Designing a nanobody against an actinomycete cupin domain

A phenylalanine on a helix is the landmark of this site on the target, a Cupin type-2 domain-containing protein from Actinomycetes. Beyond it lie a short strand and a proline-rich tail. All structures and binding effects here are computed, and would need experiments to confirm them.

The target: MSHFFTTPGAEDREFVLGQELRVKILTTGAETEGRHDLVDASQPAGSMTPLHLHTRYEERLWVLSGSVTVWAGSEEASLKSGDFATVPLHVPHAIKAGADGARLLNITSPAGFAELIARAATPARLADASTELDFERFLAVCTELGDVVLGPPGSTPADLDENGQLRTPPAPPAG

The starting nanobody: EVQLVESGGGLVQAGGSLRLSCVASGISVAILIMAWYRQPPGNERDWVATIRLDETKYADSVKGRFTVSRDNAKNTLYLQMNSLEPEDTATYYCWDILLDIWGQGTLVTVSS

Here is the predicted structure of the unmutated complex.
């Protein structure tokens, strides 16, 4: 940062990603000349991210309140308020909020996640209870940022085969 | 509502070809991450191919024989299967990874 600034009450920095995540962007990649970004993220109770990995930025998670389970590579961790995790490049991971939800400080280096949110999420001032994720835009921006979706929410890294594809057979349709 | 419907399965002799279709409704195939899986009789479901916006990957057992493509105007994903072998006999399913939505499957039988 080249100067002191603050963003309290800045509605133009608040977004929703469907009904799955509410985000306030604290620091953008532009403000840090690409070195990192910071996001205050709230996951509703029991919500789970898709199984995914990042190819261009590392992700750091600091639990501000509530709890999450993080699956990353061969590891699984339960994190609660005050706990911290780092997810390196190319590591498949998923994050599930506990029964009381979770609020996380998400830090990426170099910058990346704040750009995904700004381009693919709905500004909070425009959102309501019927707001849905724009899957087409989300996947297009993920592709541009080098983020790779490997499986739906509920998938963990243990479900992947050596080709990075889900090993677990889906339930066949009834009848 | 989002639906995927496979068709094009049937009986074919070894060495033959088939093209399977997966028609999507309620969502566009143009940018989705879609996959083909197959379930041989009495066996677990196996991955066949995944198509992303920027790449397509194939299982080693089908590489060079099977090709995935999209027809955005028809909102359809195709699986072109050439040089079919009896071990390709299976029910074939298309799947949207992010939405976790499967088609009903279409049976391919490859006879000797």
């Amino acid at each position: 940062m080249s100067h002191f600034f603050t963003t309290p009450g800045a509605e133009d920095r608040e977004f929703v990603l469907g009904q799955e995540l509410r985000v306030k962007i604290l620091t953008t990649g532009a403000e840090t000349e690409g070195r990192h970004d910071l996001v205050d993220a709230s996951q509703p109770a029991g919500s789970m991210t898709p199984l995914h990995l990042h190819t261009r930025y590392e992700e750091r998670l600091w639990v501000l309140s509530g709890s999450v389970t993080v699956w990353a590579g061969s590891e699984e961790a339960s994190l609660k308020s005050g706990d911290f995790a780092t997810v390196p490049l190319h590591v498949p991971h998923a994050i599930k909020a506990g029964a009381d939800g979770a609020r996380l400080l998400n830090i990426t280096s170099p910058a990346g996640f704040a750009e995904l949110i700004a381009r693919a999420a709905t500004p909070a001032r425009l959102a309501d209870a019927s707001t849905e994720l724009d899957f087409e835009r989300f996947l297009a921006v993920c592709t541009e940022l080098g983020d790779v979706v490997l499986g739906p929410p509920g998938s963990t890294p243990a479900d992947l085969d050596e080709n990075g594809q889900l090993r677990t057979p889906p339930a066949p349709p009834a009848g | 509502e989002v639906q995927l419907v496979e068709s094009g399965g049937g009986l074919v002799q070894a060495g033959g070809s088939l093209r399977l279709s997966c028609v999507a409704s309620g969502i566009s195939v143009a940018i989705l991450i879609m996959a083909w899986y197959r379930q041989p009789p009495g066996n677990e479901r196996d991955w066949v191919a995944t198509i992303r916006l920027d790449e397509t990957k194939y299982a080693d057992s089908v590489k060079g024989r099977f090709t995935v493509s999209r027809d955005n105007a028809k909102n359809t994903l195709y699986l072109q299967m050439n040089s079919l072998e009896p071990e390709d006999t299976a029910t074939y399913y298309c799947w949207d990874i992010l939405l976790d939505i499967w088609g009903q499957g279409t049976l391919v039988t490859v006879s000797s």

Numbering is sequential along each chain, not by an antibody scheme. Pro50 and everything from Phe135 upward belong to the target; all other numbered residues are the binder's.

At the start, CDR3 sets Leu98 against Pro50, Phe135, Phe138 and Leu139. CDR1 and CDR2 meet the helix and strand, while the framework meets the tail. Each trial edits the best design so far, the template, and is judged against it.

Trial 1, I31V in CDR1 with I97S and L98G in CDR3, is predicted to be severely damaging. Ile31 rests on Glu136 in the template, Ile97 on Gly151 and Leu98 among the phenylalanines, but the variant cannot be placed reliably. All three side chains shrink, so lost hydrophobic bulk is a plausible cause.

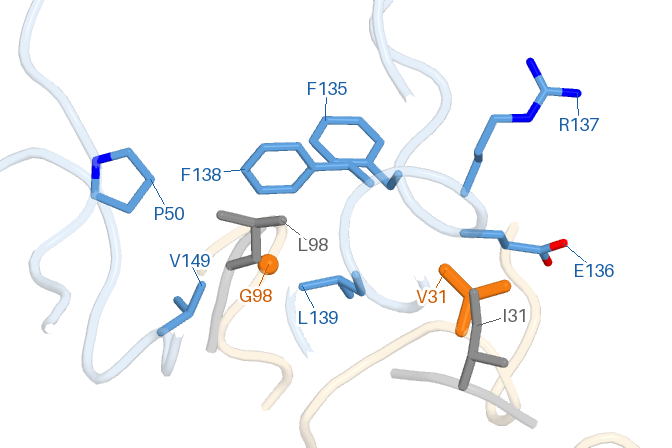
L98G and I31V laid onto the template's pose near Phe135, Glu136 and Leu139, with old side chains gray, new ones orange and target residues blue. In every panel, a dashed line is a polar contact in that particular model; the discussion ignores those that don't recur across predictions.

Trial 2 combines I31N, I33F and L98V, and the predicted damage is heavy. Again there is no trustworthy pose. A ring may crowd the spot where CDR1's Ile33 meets Leu139 and Val149, and valine may fall short of Leu98's partners, but the edits cannot be separated.

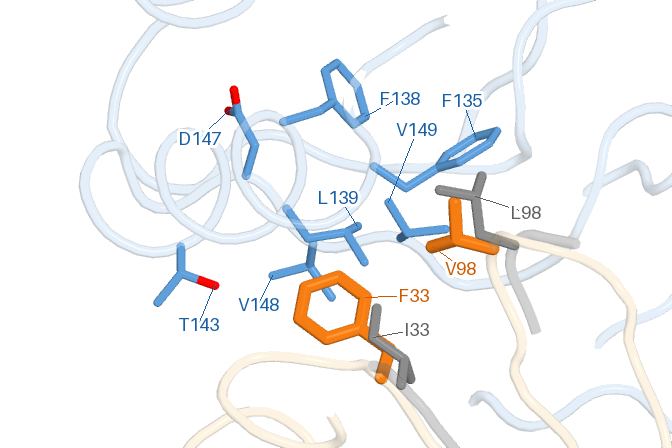
L98V and I33F beside Phe135, Phe138, Leu139 and Val149.

In trial 3, S28T, I31N and I97L are together predicted to be strongly advantageous. Thr28, like the serine, only grazes Glu136. Asn31 keeps the packing on that glutamate and adds a hydrogen bond, which isoleucine's side chain cannot make. Leu97 extends its contact from Gly151 to Leu150, and framework Arg45 and Tyr93 engage the tail. Polar chemistry at the acid and a closer fit on the strand may both contribute. This becomes the template.

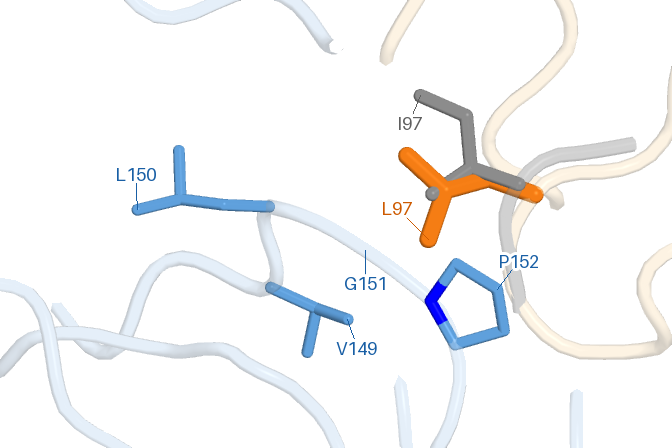
I97L alongside Val149, Leu150, Gly151 and Pro152.

R52S, L98H and D100E, in trial 4, are predicted to be very damaging. In CDR2, serine loses Arg52's hydrogen bond to the Val149 backbone. His98 holds only Phe135, and Glu100 keeps Pro152 but leaves Pro170. A polar ring probably suits the hydrophobic patch poorly, though the lost bond could matter as much.

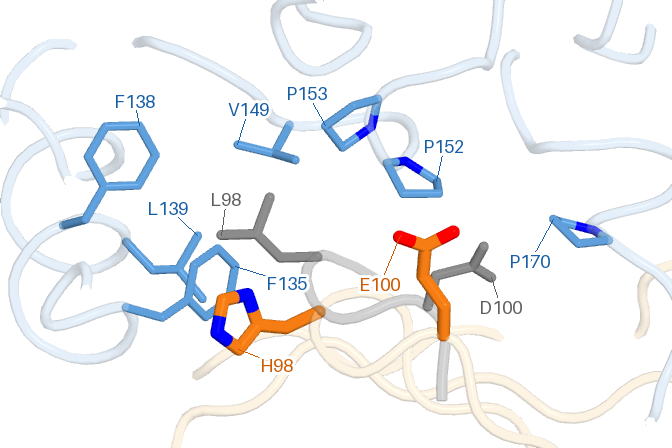
L98H and D100E with Phe135, Phe138, Leu139, Pro152 and Pro170.

Trial 5 makes just M34L, in CDR1, which is predicted to be advantageous. Neither side chain touches the target steadily. Leu97 gains Val149, while Asn31 loses its hydrogen bond to Glu136. The effect seems indirect, perhaps through packing inside the nanobody, and Leu34 joins the template.

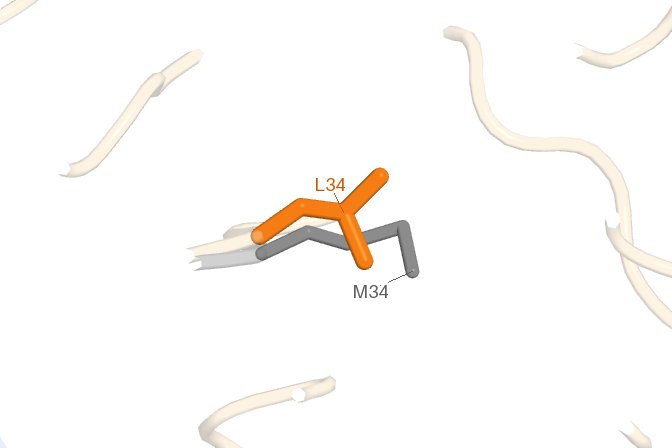
M34L, with no target residue near enough to draw.

Substantial damage is predicted for trial 6, I33T with T50I and K57S in CDR2. Thr33 loses Val149 and hardly reaches Leu139. The binder's Ile50 lies against Gln165 but lacks the hydroxyl that bonded to it, and position 57 stays marginal. The likely trouble is mismatched chemistry, polar against aliphatic side chains and aliphatic against an amide.

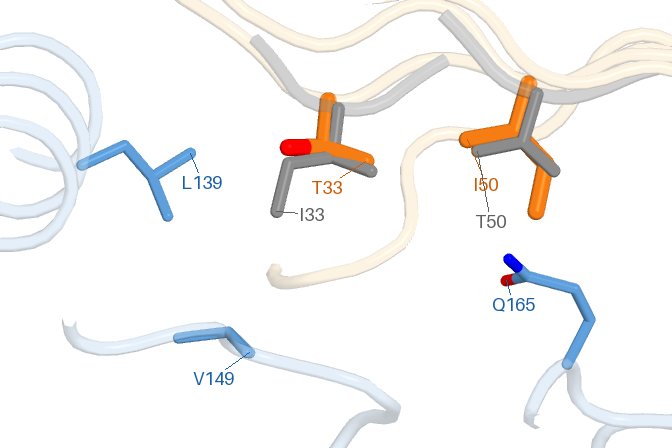
I33T and T50I facing Leu139, Val149 and Gln165.

Trial 7 brings I27M and L32I in CDR1, plus D100V, and is predicted to be highly damaging. Met27 slackens Ile27's contact with Glu136, Ile32 settles onto Leu139, and Val100 keeps the aspartate's partners, Pro152 and Pro170. Elsewhere Asp54 leaves Thr143 and Arg45 loosens from the tail. These mixed changes identify no single cause.

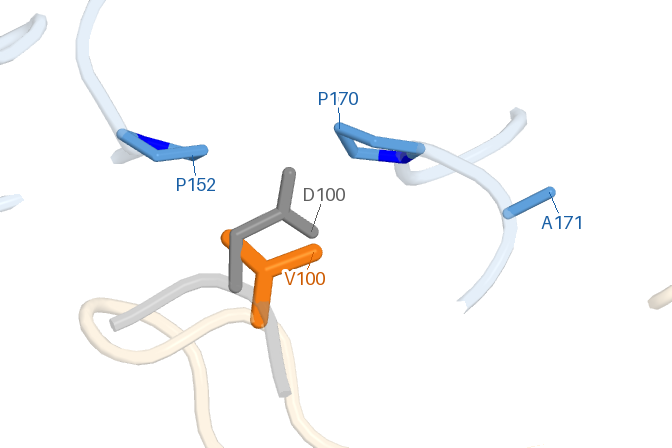
D100V next to Pro152, Pro170 and Ala171.

I27H alone, trial 8, is predicted to be sharply damaging. Histidine only brushes Glu136, where isoleucine packs, and Arg45 and Tyr93 lose tail contacts. Since methionine also withdraws from Glu136, the branched isoleucine may help hold CDR1 in shape against the helix.

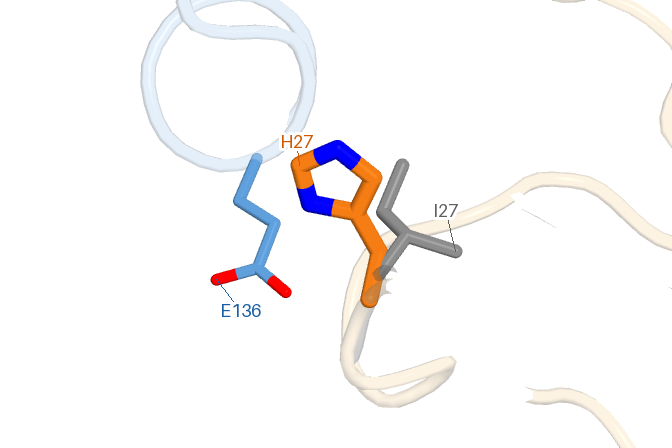
I27H near Glu136.

For trial 9, L53I in CDR2 and L99R in CDR3, the prediction is advantageous. Ile53 adds Ala140 to the leucine's contact with Thr143. Arg99 still lies on Phe135, as arginine's long stem and flat tip allow, and Leu32 now packs on Phe135 and Glu136. Fuller coverage of the helix may explain the gain. The tail contacts lost in trial 8 vanish here too, so they seem dispensable. Both edits enter the template.

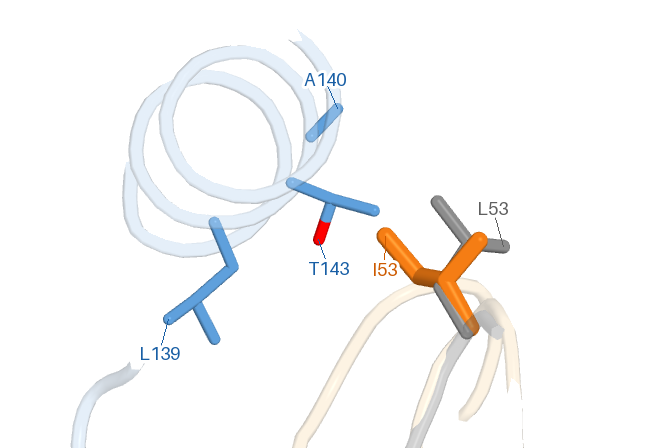
L53I against Leu139, Ala140 and Thr143.

Trial 10 tries T28N, I53T and CDR3's W95V, with severe damage predicted. Asn28 still bonds to Glu136, with backbone now involved, while Thr53 gives up Ala140. Val95 loses the tryptophan's hold on Pro152, Leu166 and Pro169. Prolines stack well on aromatic rings, making that loss a leading suspect.

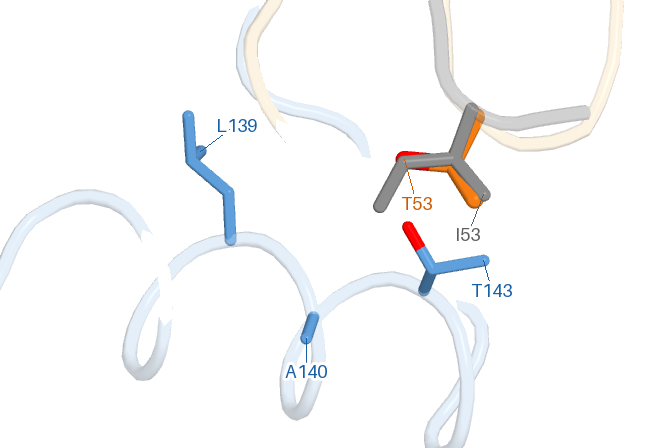
I53T beside Leu139, Ala140 and Thr143.

The pair L97N and D100I, trial 11, is predicted to be deeply damaging. Asn97 trades leucine's packing on Val149, Leu150 and Gly151 for glancing contacts, although Ile100 retains Pro152. The pose shifts, and Leu32 comes off Phe135 and Glu136. An amide is probably a poor match for this nonpolar stretch.

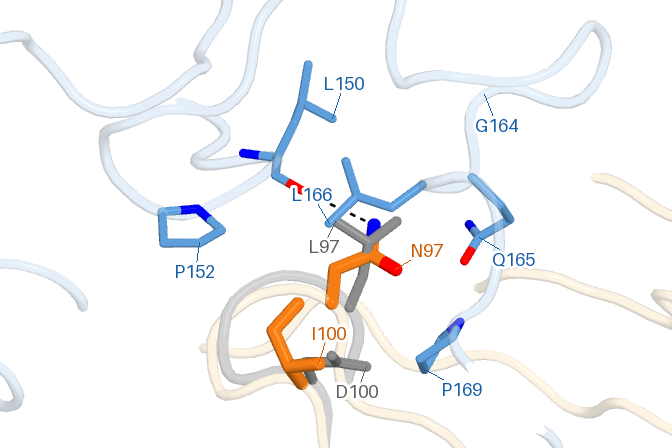
L97N and D100I, with the old binder laid onto the new pose, near Leu150, Pro152 and Leu166.

In trial 12, I53Y by itself is predicted to be damaging. Tyrosine keeps Thr143 but not Ala140, while Asp54 loses Thr143 and Asn31 loses Glu136. The ring seems to fit this part of the helix less well than a compact branched side chain, disturbing other contacts along it.

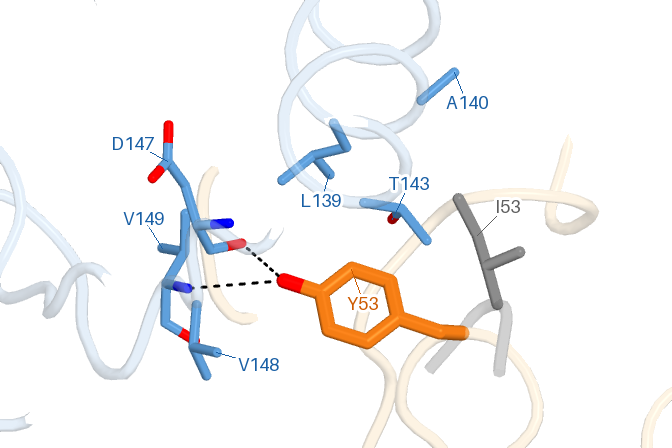
I53Y with Leu139, Ala140, Thr143 and Val149.

Trial 13, N31L with the reversion L97I, is predicted to do major damage. Leu31 still packs on Glu136 but offers no polar group. Ile97 keeps only Gly151, dropping Val149 and Leu150, and Leu32 leaves Phe135. This echoes trial 3 in reverse and suggests that branching matters at 97, though position 31 again changes with it.

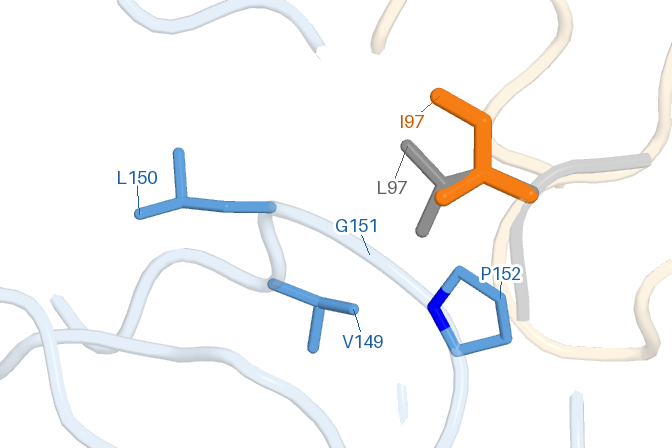
L97I along Val149, Leu150, Gly151 and Pro152.

Trial 14 joins I33F, R99S and D100N, a combination predicted to be very damaging. Phe33 retains Leu139 without Val149, and Ser99 no longer reaches Phe135. Asn100 keeps Pro152 and bonds to the Pro170 backbone, and Asn31 bonds to Glu136 again. Those bonds apparently cannot offset the lost packing, which extends to Leu32 and Ile53.

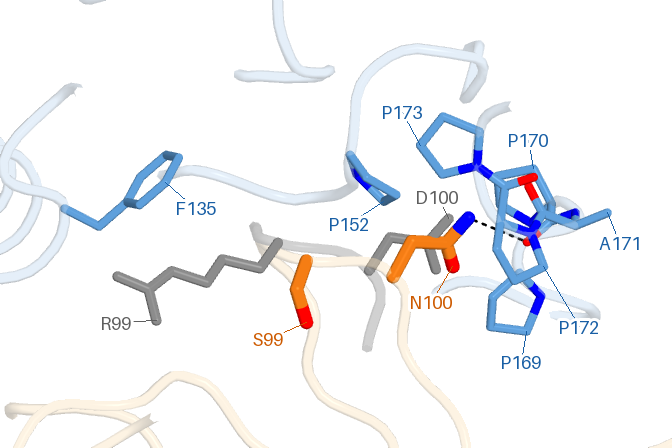
D100N and R99S near Phe135, Pro152 and Pro170.

With I33G, I53H and D54P, trial 15 is predicted to be severely damaging. Gly33 has no side chain to offer Leu139 and Val149, His53 keeps Thr143 but loses Ala140, and Pro54 leaves Thr143. Asn31 and Leu32 also lose their packing, suggesting a general loosening from the helix.

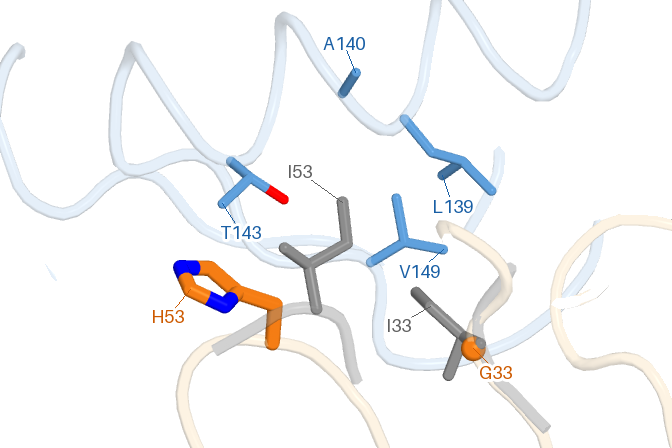
I53H and I33G opposite Leu139, Ala140, Thr143 and Val149.

Heavy damage is predicted for trial 16, which makes A30H and I33Y in CDR1 and reverts I53L. Ala30 only skims Glu136 in the template, while both isoleucines pack on the helix, but the variant has no dependable pose to compare. Leucine at 53 served in earlier templates, so suspicion falls mainly on the new rings.

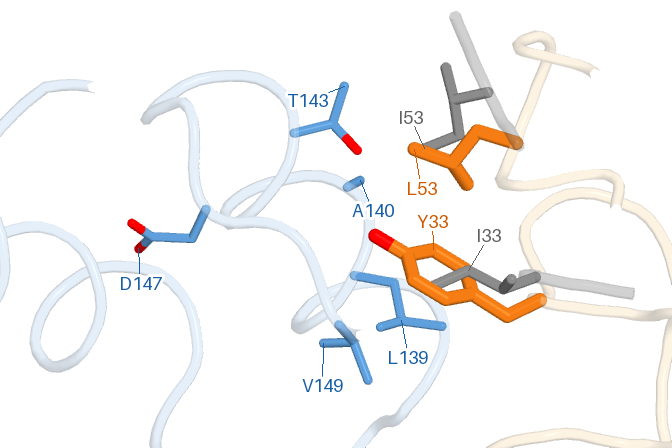
I33Y and I53L by Leu139, Ala140, Thr143 and Val149.

Trial 17, comprising R52N, L98M and D100N, is predicted to be damaging. Asn52 loses the bond to the Val149 backbone. Met98 keeps Phe135, Phe138 and Leu139, exchanging Pro50 for Val149, and Asn100 adds bonds to the tail's backbone. Methionine's preserved hydrophobic packing may be why the setback is smaller than in trial 4.

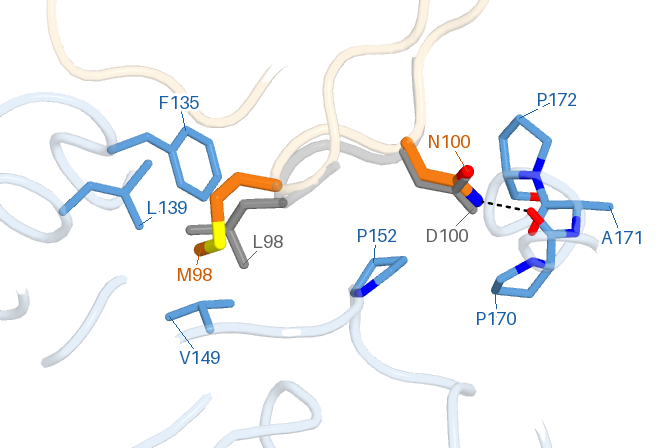
L98M and D100N among Phe135, Leu139, Val149, Pro152 and Pro170.

The best design overall comes from trial 9 and carries S28T, I31N, M34L, L53I, I97L and L99R. It is predicted to be a large improvement on the start, with a confidently modelled interface.

Its sequence: EVQLVESGGGLVQAGGSLRLSCVASGITVANLILAWYRQPPGNERDWVATIRIDETKYADSVKGRFTVSRDNAKNTLYLQMNSLEPEDTATYYCWDLLRDIWGQGTLVTVSS

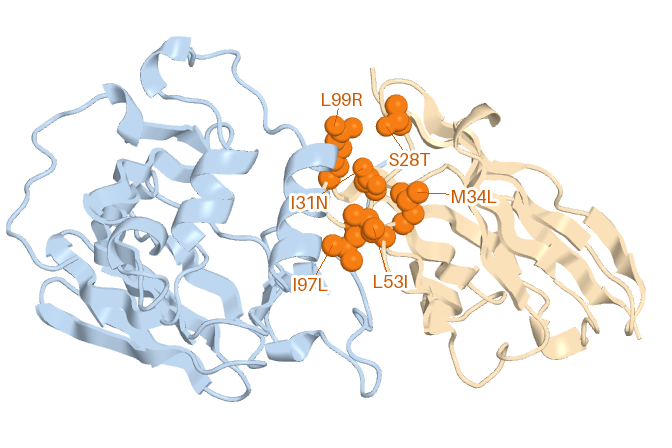
The final complex, with the target pale blue, the binder pale orange and side chains that differ from the start as orange spheres.

The predictions favor a binder that covers the helix and strand with well-fitted aliphatic side chains: Leu98 among Pro50, Phe135, Phe138 and Leu139, Ile33 between Leu139 and Val149, Leu97 along Val149 to Gly151, and Ile53 on Ala140 and Thr143. Leu32 and a long side chain at 99 cover Phe135, while Trp95 spans Pro152, Leu166 and Pro169. Ile27 and Leu34 are each supported by a single-edit comparison, though much else rests on grouped edits.

Polar groups are favored where they have partners: Thr28 and Asn31 by Glu136, Arg52 at the Val149 backbone, the binder's Thr50 at Gln165, and Tyr37 at the Leu166 backbone. Asp100 is best kept, since every replacement belongs to a poorer design, although none is tested alone. The predictions argue against rings at 27, 33 and 53, against small or polar residues at 33, 97 and 98, and against giving up packing on the helix for extra hydrogen bonds to the tail.